The target is a tissue inhibitor of metalloproteinase from Cryptosporangium, possibly just one domain of it.

Target sequence: MTALALLAASALPAHACDCVPLTPREAAAEASVVFVGTPTQRLGQPDEGSPDPVTYRFSVERVLKGEAGPTLSVSTNNSGDACGVDFRIGDRYEVYALDADGTPFATRCGGTHRIF

Starting binder: GRIRRSKNVVLLEVDYRDLKGKRRIVQAQVPLSAKPKAAIAVVKRALIAHVKKYGDKEFFEELAKKLLGLLAKAKKIDPDEVKREVKRIKAEL

Here is the predicted structure of the unmutated complex.
């Protein structure tokens, strides 16, 4: 019976981040750089519980839009409720980053997603 | 508050401390092409989503004023329209 699996899915916590829906084309258009890569290092530690941005160093596998070298540092807020992306070291992502004041910046609303 | 600008969007951020002293950020991502009413609606939705999570009405008016103030700076929206929307958001609570 699927009821137990449905209950587990319904128990997932809601985020306070509300996203304007974007098509993949719109997400790519808004991003300054789009790439496939793997975060290899989480740089800096915000104060415990702080939503302040954290930076991830990525190993860049492929650039789909814009420019990046073999590595790229991408910042994101340190909380999903602040629309941050929960990058997991070692997982592979298609990253959509805005150029916010000269810094690649990813949000939960920008199209960034894990790929397998 | 902070305004982060990119080519096609602005990110409006207000940080605050909740009643338990925990730091939080409310963020709204607003397309630069959005007309004033659509831009205000994005900010309103972001605020409502934040409040549904935390349920703390004491911060609604303050956060609404700050977020809509940032929006007005970012998109040159009429201050009187901002005041009206703050009142509508407060009345919806």
């Amino acid at each position: 019976m699927t009821a137990l699996a449905l209950l587990a899915a319904s128990a997932l916590p809601a985020h306070a981040c509300d996203c304007v829906p974007l098509t993949p084309r719109e997400a790519a258009a808004e991003a300054s750089v789009v790439f496939v890569g793997t975060p290899t290092q989480r740089l800096g530690q915000p104060d415990e519980g702080s939503p302040d941005p954290v930076t991830y160093r990525f190993s860049v596998e492929r650039v789909l839009k814009g420019e990046a070298g073999p590595t790229l540092s991408v910042s994101t807020n340190n909380s999903g409720d602040a629309c941050g992306v929960d990058f997991r070291i070692g997982d592979r992502y298609e990253v959509y980053a805005l150029d916010a004041d000269g810094t690649p910046f990813a949000t939960r609303c920008g199209g960034t997603h894990r790929i397998f | 508050g902070r305004i982060r600008r990119s080519k096609n969007v602005v990110l409006l951020e207000v940080d605050y401390r909740d009643l338990k002293g925990k730091r939080r950020i409310v963020q709204a991502q607003v397309p630069l092409s959005a007309k004033p009413k659509a831009a205000i609606a994005v900010v309103k939705r972001a605020l409502i989503a934040h409040v549904k999570k935390y349920g703390d009405k004491e911060f609604f008016e303050e956060l609404a004023k700050k977020l809509l103030g940032l929006l007005a700076k970012a998109k040159k929206i009429d201050p009187d329209e901002v005041k009206r929307e703050v009142k509508r958001i407060k009345a919806e609570l």

All structures and binding outcomes here are computed by a model, not measured in an experiment.

Are methionine in place of the binder's Leu11, glutamate in place of Lys22 and leucine in place of Ile25 expected to increase affinity? No; a large decrease is expected. Leu11, in strand 2, rests against target Leu98, Phe105 and Thr107. In strand 3, Ile25 meets target Pro51 and Ala82, while Lys22 grazes Gly49. The variant cannot be placed reliably, so the starting binder remains the parent sequence.

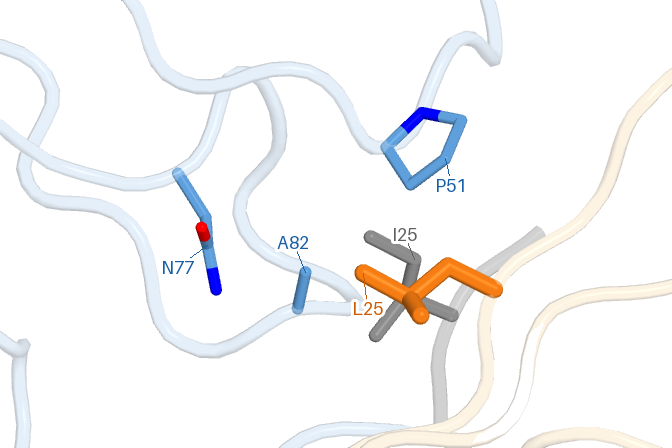
Leucine (orange) replaces Ile25 (gray) near target Pro51, Asn77 and Ala82 (blue). In every panel, a dashed line is a polar contact in that particular model; the description keeps to bonds found in a majority of the models.

Does predicted binding get worse or better with tryptophan in place of Arg5, valine in place of Arg23 and threonine in place of Arg45? Much worse, most likely. Arg5, in strand 1, is peripheral, but Arg23 in strand 3 and Arg45 in helix 1 form salt bridges with target Asp52 and Asp18. No dependable pose emerges, perhaps because neutral replacements cannot pair with those charges.

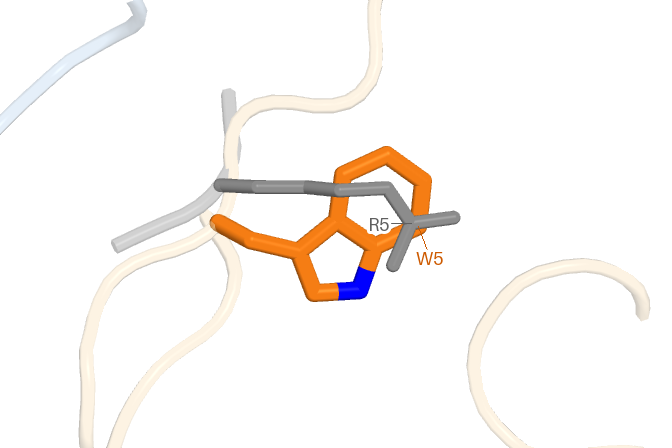
Tryptophan replaces Arg5, with no target residue close enough to draw.

Should aspartate in place of Val9, glycine in place of Arg23 and tyrosine in place of Ile25 go into affinity maturation? No; they are predicted to undermine binding severely. Val9, in strand 2, lies against target Glu30 and Leu98. The new pose is uncertain, but aspartate could repel that glutamate, and glycine gives up Arg23's salt bridge.

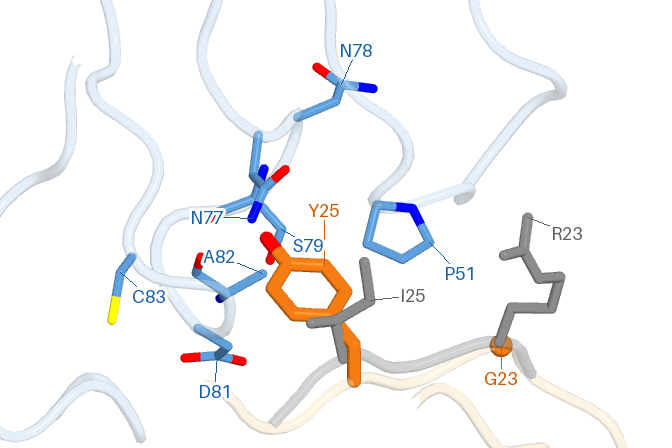
Tyrosine replaces Ile25 and glycine replaces Arg23, overlaid near target Pro51, Asn77 and Ala82.

Good or bad for predicted binding: tryptophan in place of Arg23, histidine in place of Phe59 and arginine in place of Lys75? Bad. Arg23 bonds to target Ser50 and Asp52, whereas tryptophan only brushes Gly49 and Asp81. The binder shifts, and Arg45 loses its salt bridge to target Asp18. The other mutations, in helix 2, make no lasting contact.

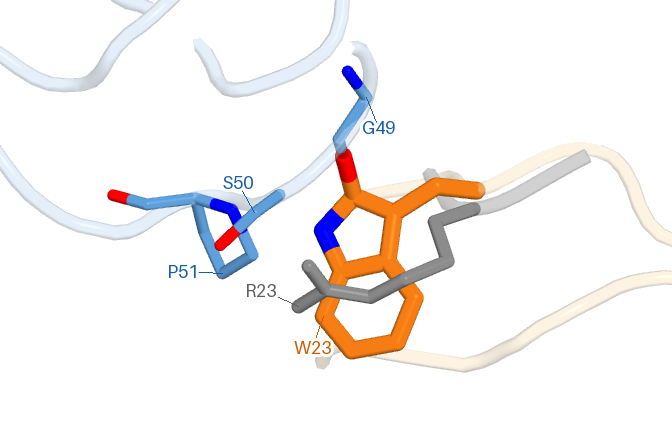
Tryptophan replaces Arg23, overlaid near target Gly49, Ser50 and Pro51.

Are alanine in place of Val9, threonine in place of Ile25 and alanine in place of Glu85 expected to increase affinity? Yes, an increase is expected, and this becomes the parent sequence. The binder shifts: Thr25 leaves target Pro51, nestles against Ala82 and Cys83, and forms backbone hydrogen bonds with Ala16 and Asp18. Ala9 keeps target Glu30 but releases Leu98, while position 85, in helix 3, stays off the interface. Smaller side chains may let the backbones pair, though no mutation is tested alone.

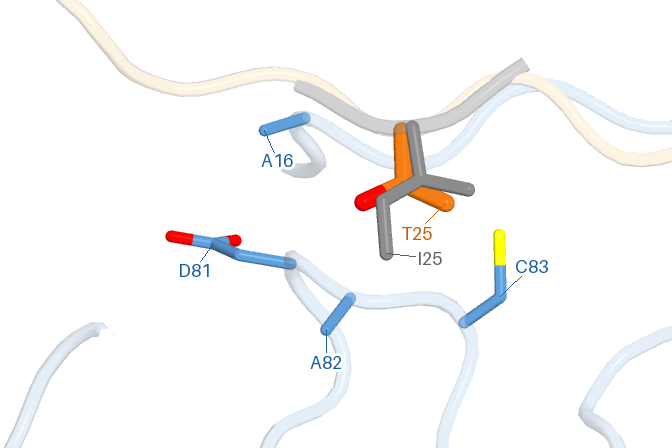
Threonine replaces Ile25, overlaid near target Ala16, Ala82 and Cys83.

Does predicted binding get worse or better with valine in place of Lys22, valine in place of Gln27 and tyrosine in place of Gln29? Much worse, most likely, with no trustworthy pose. Lys22 is marginal, but the strand 3 glutamines hydrogen-bond to target Thr107 and Glu30, respectively. Valine's side chain cannot do that, and tyrosine may be too bulky.

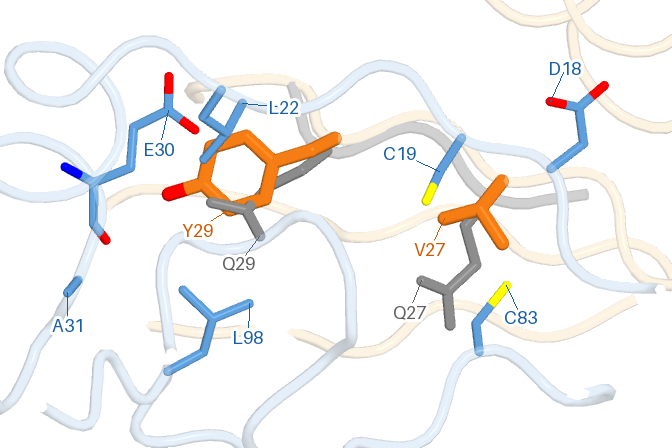
Tyrosine replaces Gln29 and valine replaces Gln27, overlaid near target Glu30, Cys83 and Leu98.

Should alanine in place of Lys7, alanine in place of Glu13 and asparagine in place of Tyr54 go into affinity maturation? No; modelled binding suffers greatly. The loop position 7 merely skims the target either way, but strand 2 loses Glu13's hydrogen bond to target Asn77. In helix 1, Asn54 trades tyrosine's bond to the target His15 backbone for one to Asp18, while Gln27 loses its backbone bond to Asp18.

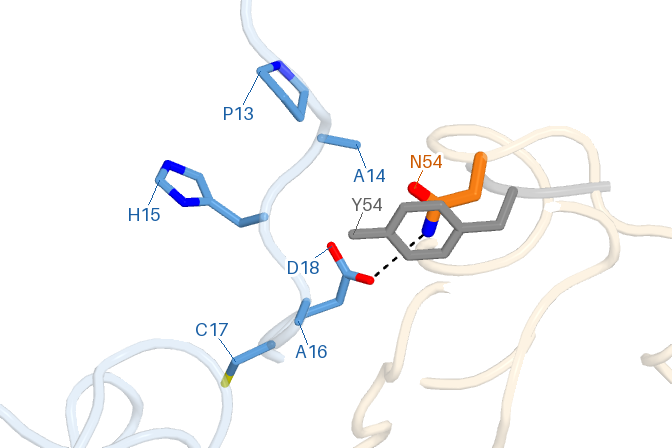
Asparagine replaces Tyr54 near target His15, Ala16 and Asp18.

Good or bad for predicted binding: isoleucine in place of Arg4, methionine in place of Arg5 and tyrosine in place of Leu11? Very bad. Arg4, in strand 1, and Leu11 both lean on target Phe105. Tyrosine might crowd that patch, but without a reliable pose this is conjecture.

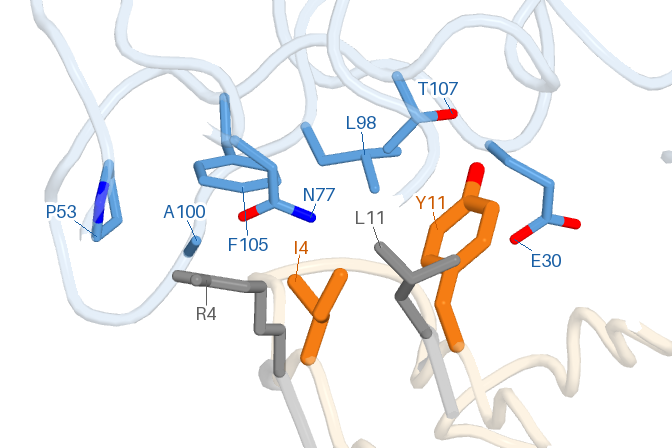
Tyrosine replaces Leu11 and isoleucine replaces Arg4 near target Leu98, Phe105 and Thr107.

Are glycine in place of Ser6, aspartate in place of Asn8 and valine in place of Leu11 expected to increase affinity? No; a steep decrease is expected. In the loop, Gly6 loosens contact with target Leu98 and Asp99, and Asp8 exchanges a bond to the target Ala31 backbone for a salt bridge with Lys65. Val11 trades target Phe105 for Leu98. Thr25 and Gln27 also lose their backbone pairing, which may outweigh the new bridge.

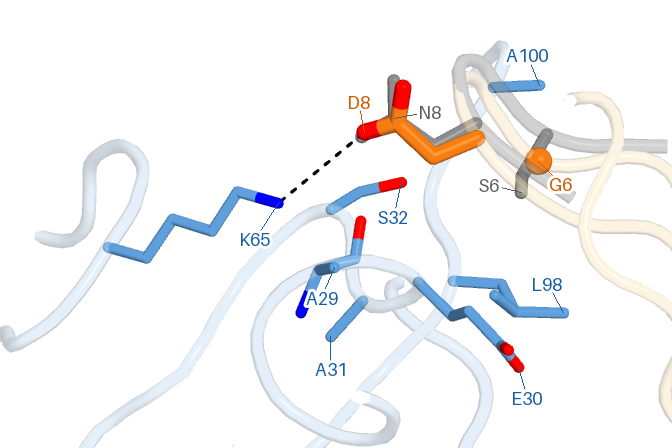
Aspartate replaces Asn8 and glycine replaces Ser6 near target Glu30, Ala31 and Lys65.

Does predicted binding get worse or better with leucine in place of Arg24, serine in place of Thr25 and tyrosine in place of Gln29? Far worse, most likely, and the pose is unresolved. These strand 3 mutations disturb residues resting on target Ala16, Ala82, Cys83 and Leu98. Tyr29 has now appeared in two poor variants, though never alone.

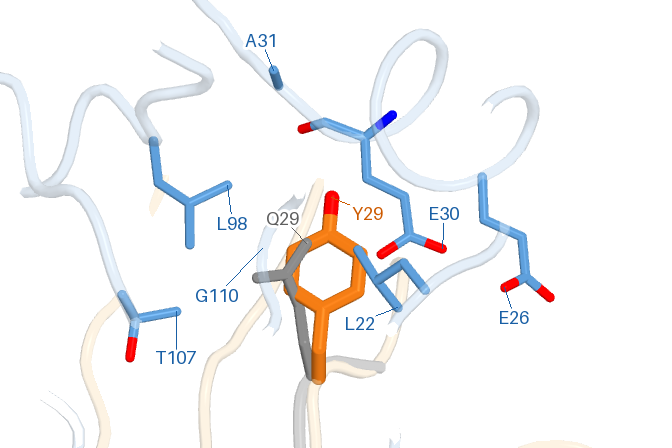
Tyrosine replaces Gln29, overlaid near target Leu22, Glu30 and Leu98.

Should alanine in place of Arg4, aspartate in place of Glu13 and glutamine in place of Arg23 go into affinity maturation? No; they are predicted to weaken binding sharply. The original residues reach target Phe105, Asn77 and Gly49, respectively. The shorter replacements may fall short, although no credible pose shows this.

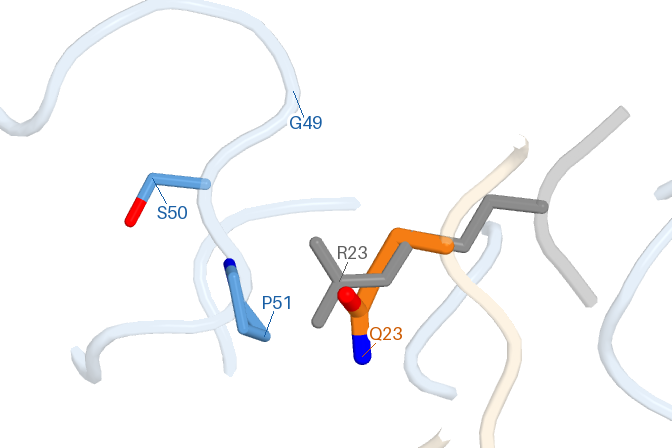
Glutamine replaces Arg23 near target Gly49, Ser50 and Pro51.

Good or bad for predicted binding: tryptophan in place of Ser6, methionine in place of Arg24 and tyrosine in place of Thr25? Very bad, with no settled pose. Ser6 sits against target Leu98 and Asp99, Arg24 against Ala16, and Thr25 against Ala82 and Cys83. Large rings may not fit where the small residues sit.

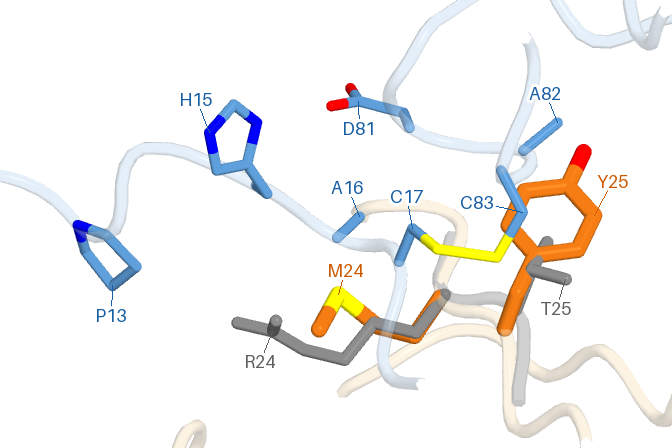
Tyrosine replaces Thr25 and methionine replaces Arg24, overlaid near target Ala16, Ala82 and Cys83.

Are arginine in place of Lys53, glutamine in place of Tyr54 and isoleucine in place of Val86 expected to increase affinity? Yes, a gain is expected, making this the parent sequence. In helix 1, Lys53 only grazes target Asp18, whereas arginine forms a salt bridge with it. Gln54 gives up tyrosine's bond to target His15, and Ile86, in helix 3, stays clear of the target. The bridge is a plausible but unproven contributor.

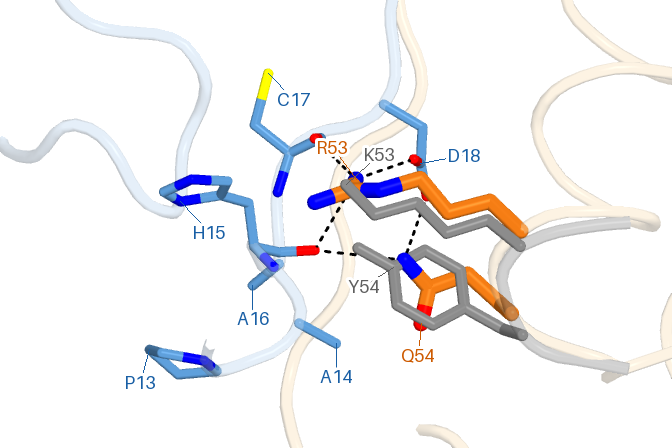
Arginine replaces Lys53 and glutamine replaces Tyr54 near target His15 and Asp18.

Does predicted binding get worse or better with glutamate in place of Lys73, lysine in place of Asp80 and valine in place of Ile89? Worse, most likely. These positions in helices 2 and 3 have no stable target contact before or after, so the contacts do not explain the decline.

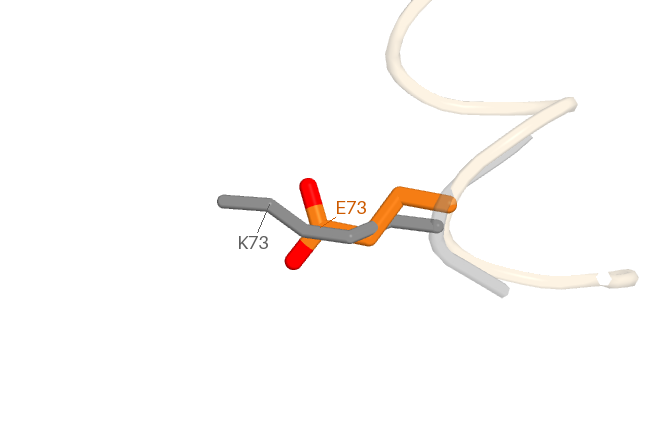
Glutamate replaces Lys73, with no target residue close enough to draw.

Should glutamate in place of Arg5, glutamate in place of Asp15 and arginine in place of Gln27 go into affinity maturation? No; predicted binding drops heavily, leaving no convincing pose. Glu5 could repel target Asp99, and arginine may not fit Gln27's site by target Cys83 and Thr107. Asp15, in strand 2, hardly reaches target Pro51.

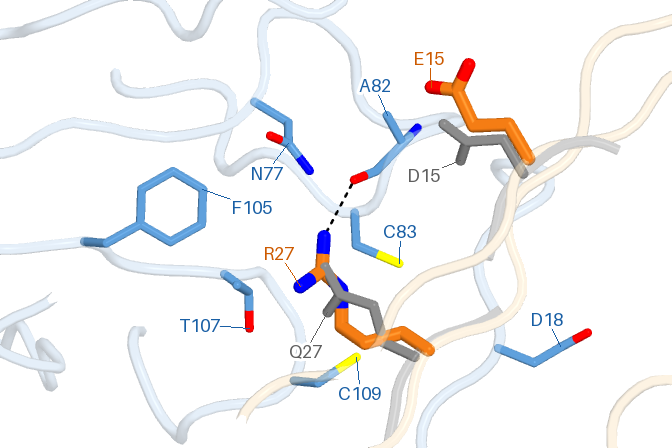
Arginine replaces Gln27 and glutamate replaces Asp15 near target Asp18, Cys83 and Thr107.

Good or bad for predicted binding: serine in place of Asp15, lysine in place of Arg45 and methionine in place of Arg53? Neither, so the parent sequence stays. Ser15 loses a faint contact with target Pro51, and Lys45, like arginine, just brushes target Val20. Met53 forfeits the salt bridge to target Asp18, suggesting that it is dispensable or that the other mutations compensate.

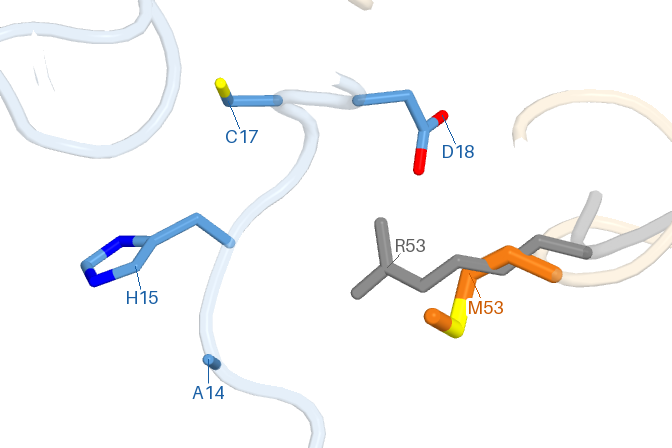
Methionine replaces Arg53 near target His15, Cys17 and Asp18.

Are glycine in place of Asn8, alanine in place of Val26 and glutamate in place of Gln27 expected to increase affinity? No; a large decrease is expected, and the pose is uncertain. Glycine lacks the side chain that Asn8 sets against target Glu30 and Ala31. Alanine may weaken strand 3, and Glu27 could repel target Asp18.

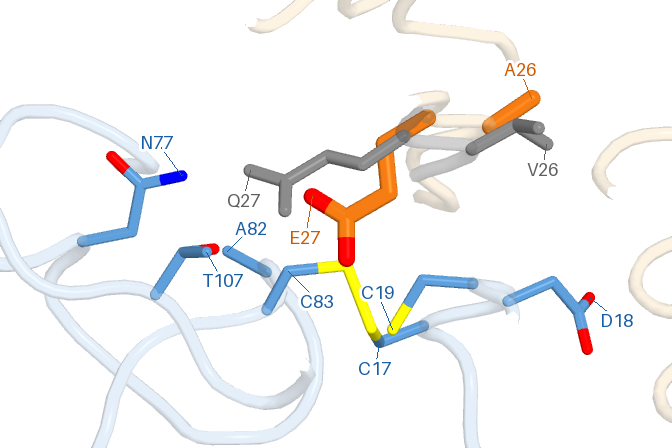
Glutamate replaces Gln27 and alanine replaces Val26, overlaid near target Asp18, Cys83 and Thr107.

Does predicted binding get worse or better with tyrosine in place of Arg4, valine in place of Glu13 and glutamate in place of Asp15? Much worse, most likely. Tyr4 keeps target Phe105 and gains a hydrogen bond to Asn77, but Val13 loses glutamate's bond to that residue, and Glu15 only skims target Ala82. Every variant altering Glu13 has fared poorly, hinting that it matters.

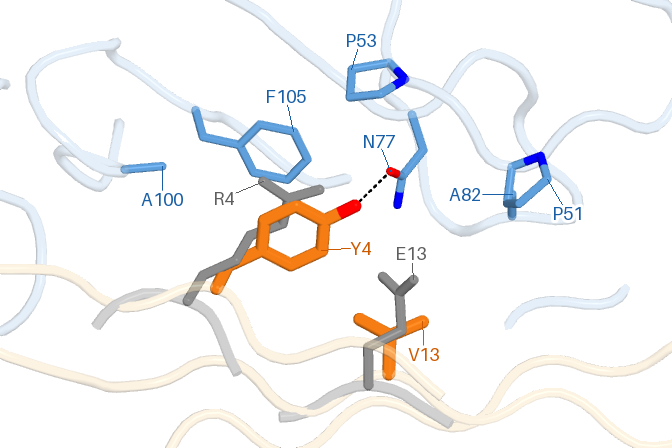
Tyrosine replaces Arg4 and valine replaces Glu13 near target Asn77 and Phe105.

Should glycine in place of Ser6, arginine in place of Asp15 and glycine in place of Lys76 go into affinity maturation? Yes; they are predicted to boost binding and are kept. Arg15 settles against target Pro51, which aspartate hardly reached. Gly6 touches the target more lightly than serine, but neighboring Lys7 gains a backbone hydrogen bond to target Ser32, perhaps through added loop flexibility. Gly76, in another loop, makes no steady contact. Gly6 also appeared in a poor step, so context seems to matter.

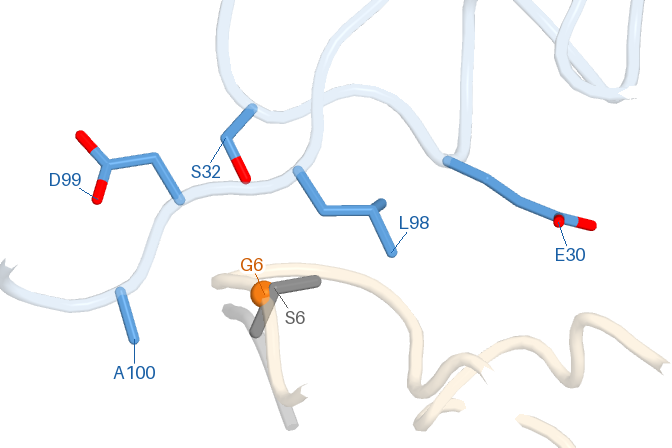
Glycine replaces Ser6 near target Ser32, Leu98 and Asp99.

This last variant is the best overall, with a confidently modelled interface and far better predicted binding than the starting binder.

Final binder: GRIRRGKNAVLLEVRYRDLKGKRRTVQAQVPLSAKPKAAIAVVKRALIAHVKRQGDKEFFEELAKKLLGLLAKAKGIDPDEVKRAIKRIKAEL

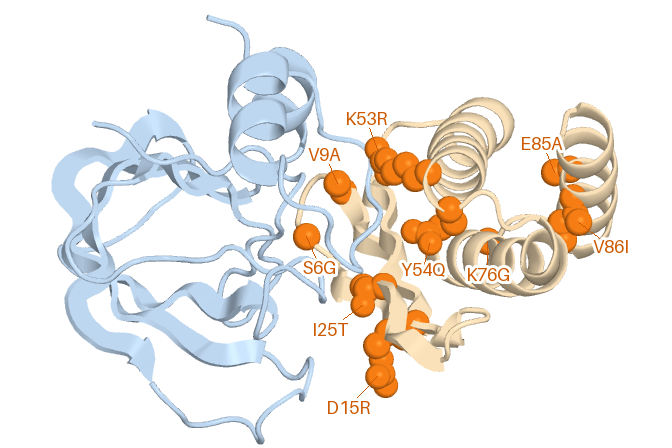
The final complex shows the target in pale blue, the binder in pale orange and the mutated side chains as orange spheres.

The predictions favor a binder whose strand 3 pairs with the backbone of target Ala16 and Asp18, using a compact threonine at position 25 and neutral, hydrogen-bonding glutamines at 27 and 29. They favor small Ala9 and polar Asn8 beside target Glu30, Leu11 and long-chained Arg4 against target Phe105, Glu13 reaching target Asn77, and Arg15 on target Pro51. Flexible Gly6 accompanies Lys7's bond to target Ser32. In helix 1, polar His50, Arg53 and Gln54 all engage target Asp18 in the final model, though position 53 appears to tolerate methionine.

Because mutations come in groups, individual preferences remain inferences. The predictions argue against aromatic rings at positions 11, 25 and 29, acidic side chains at 9 and 27, shortening Glu13, and any change that loosens the backbone pairing.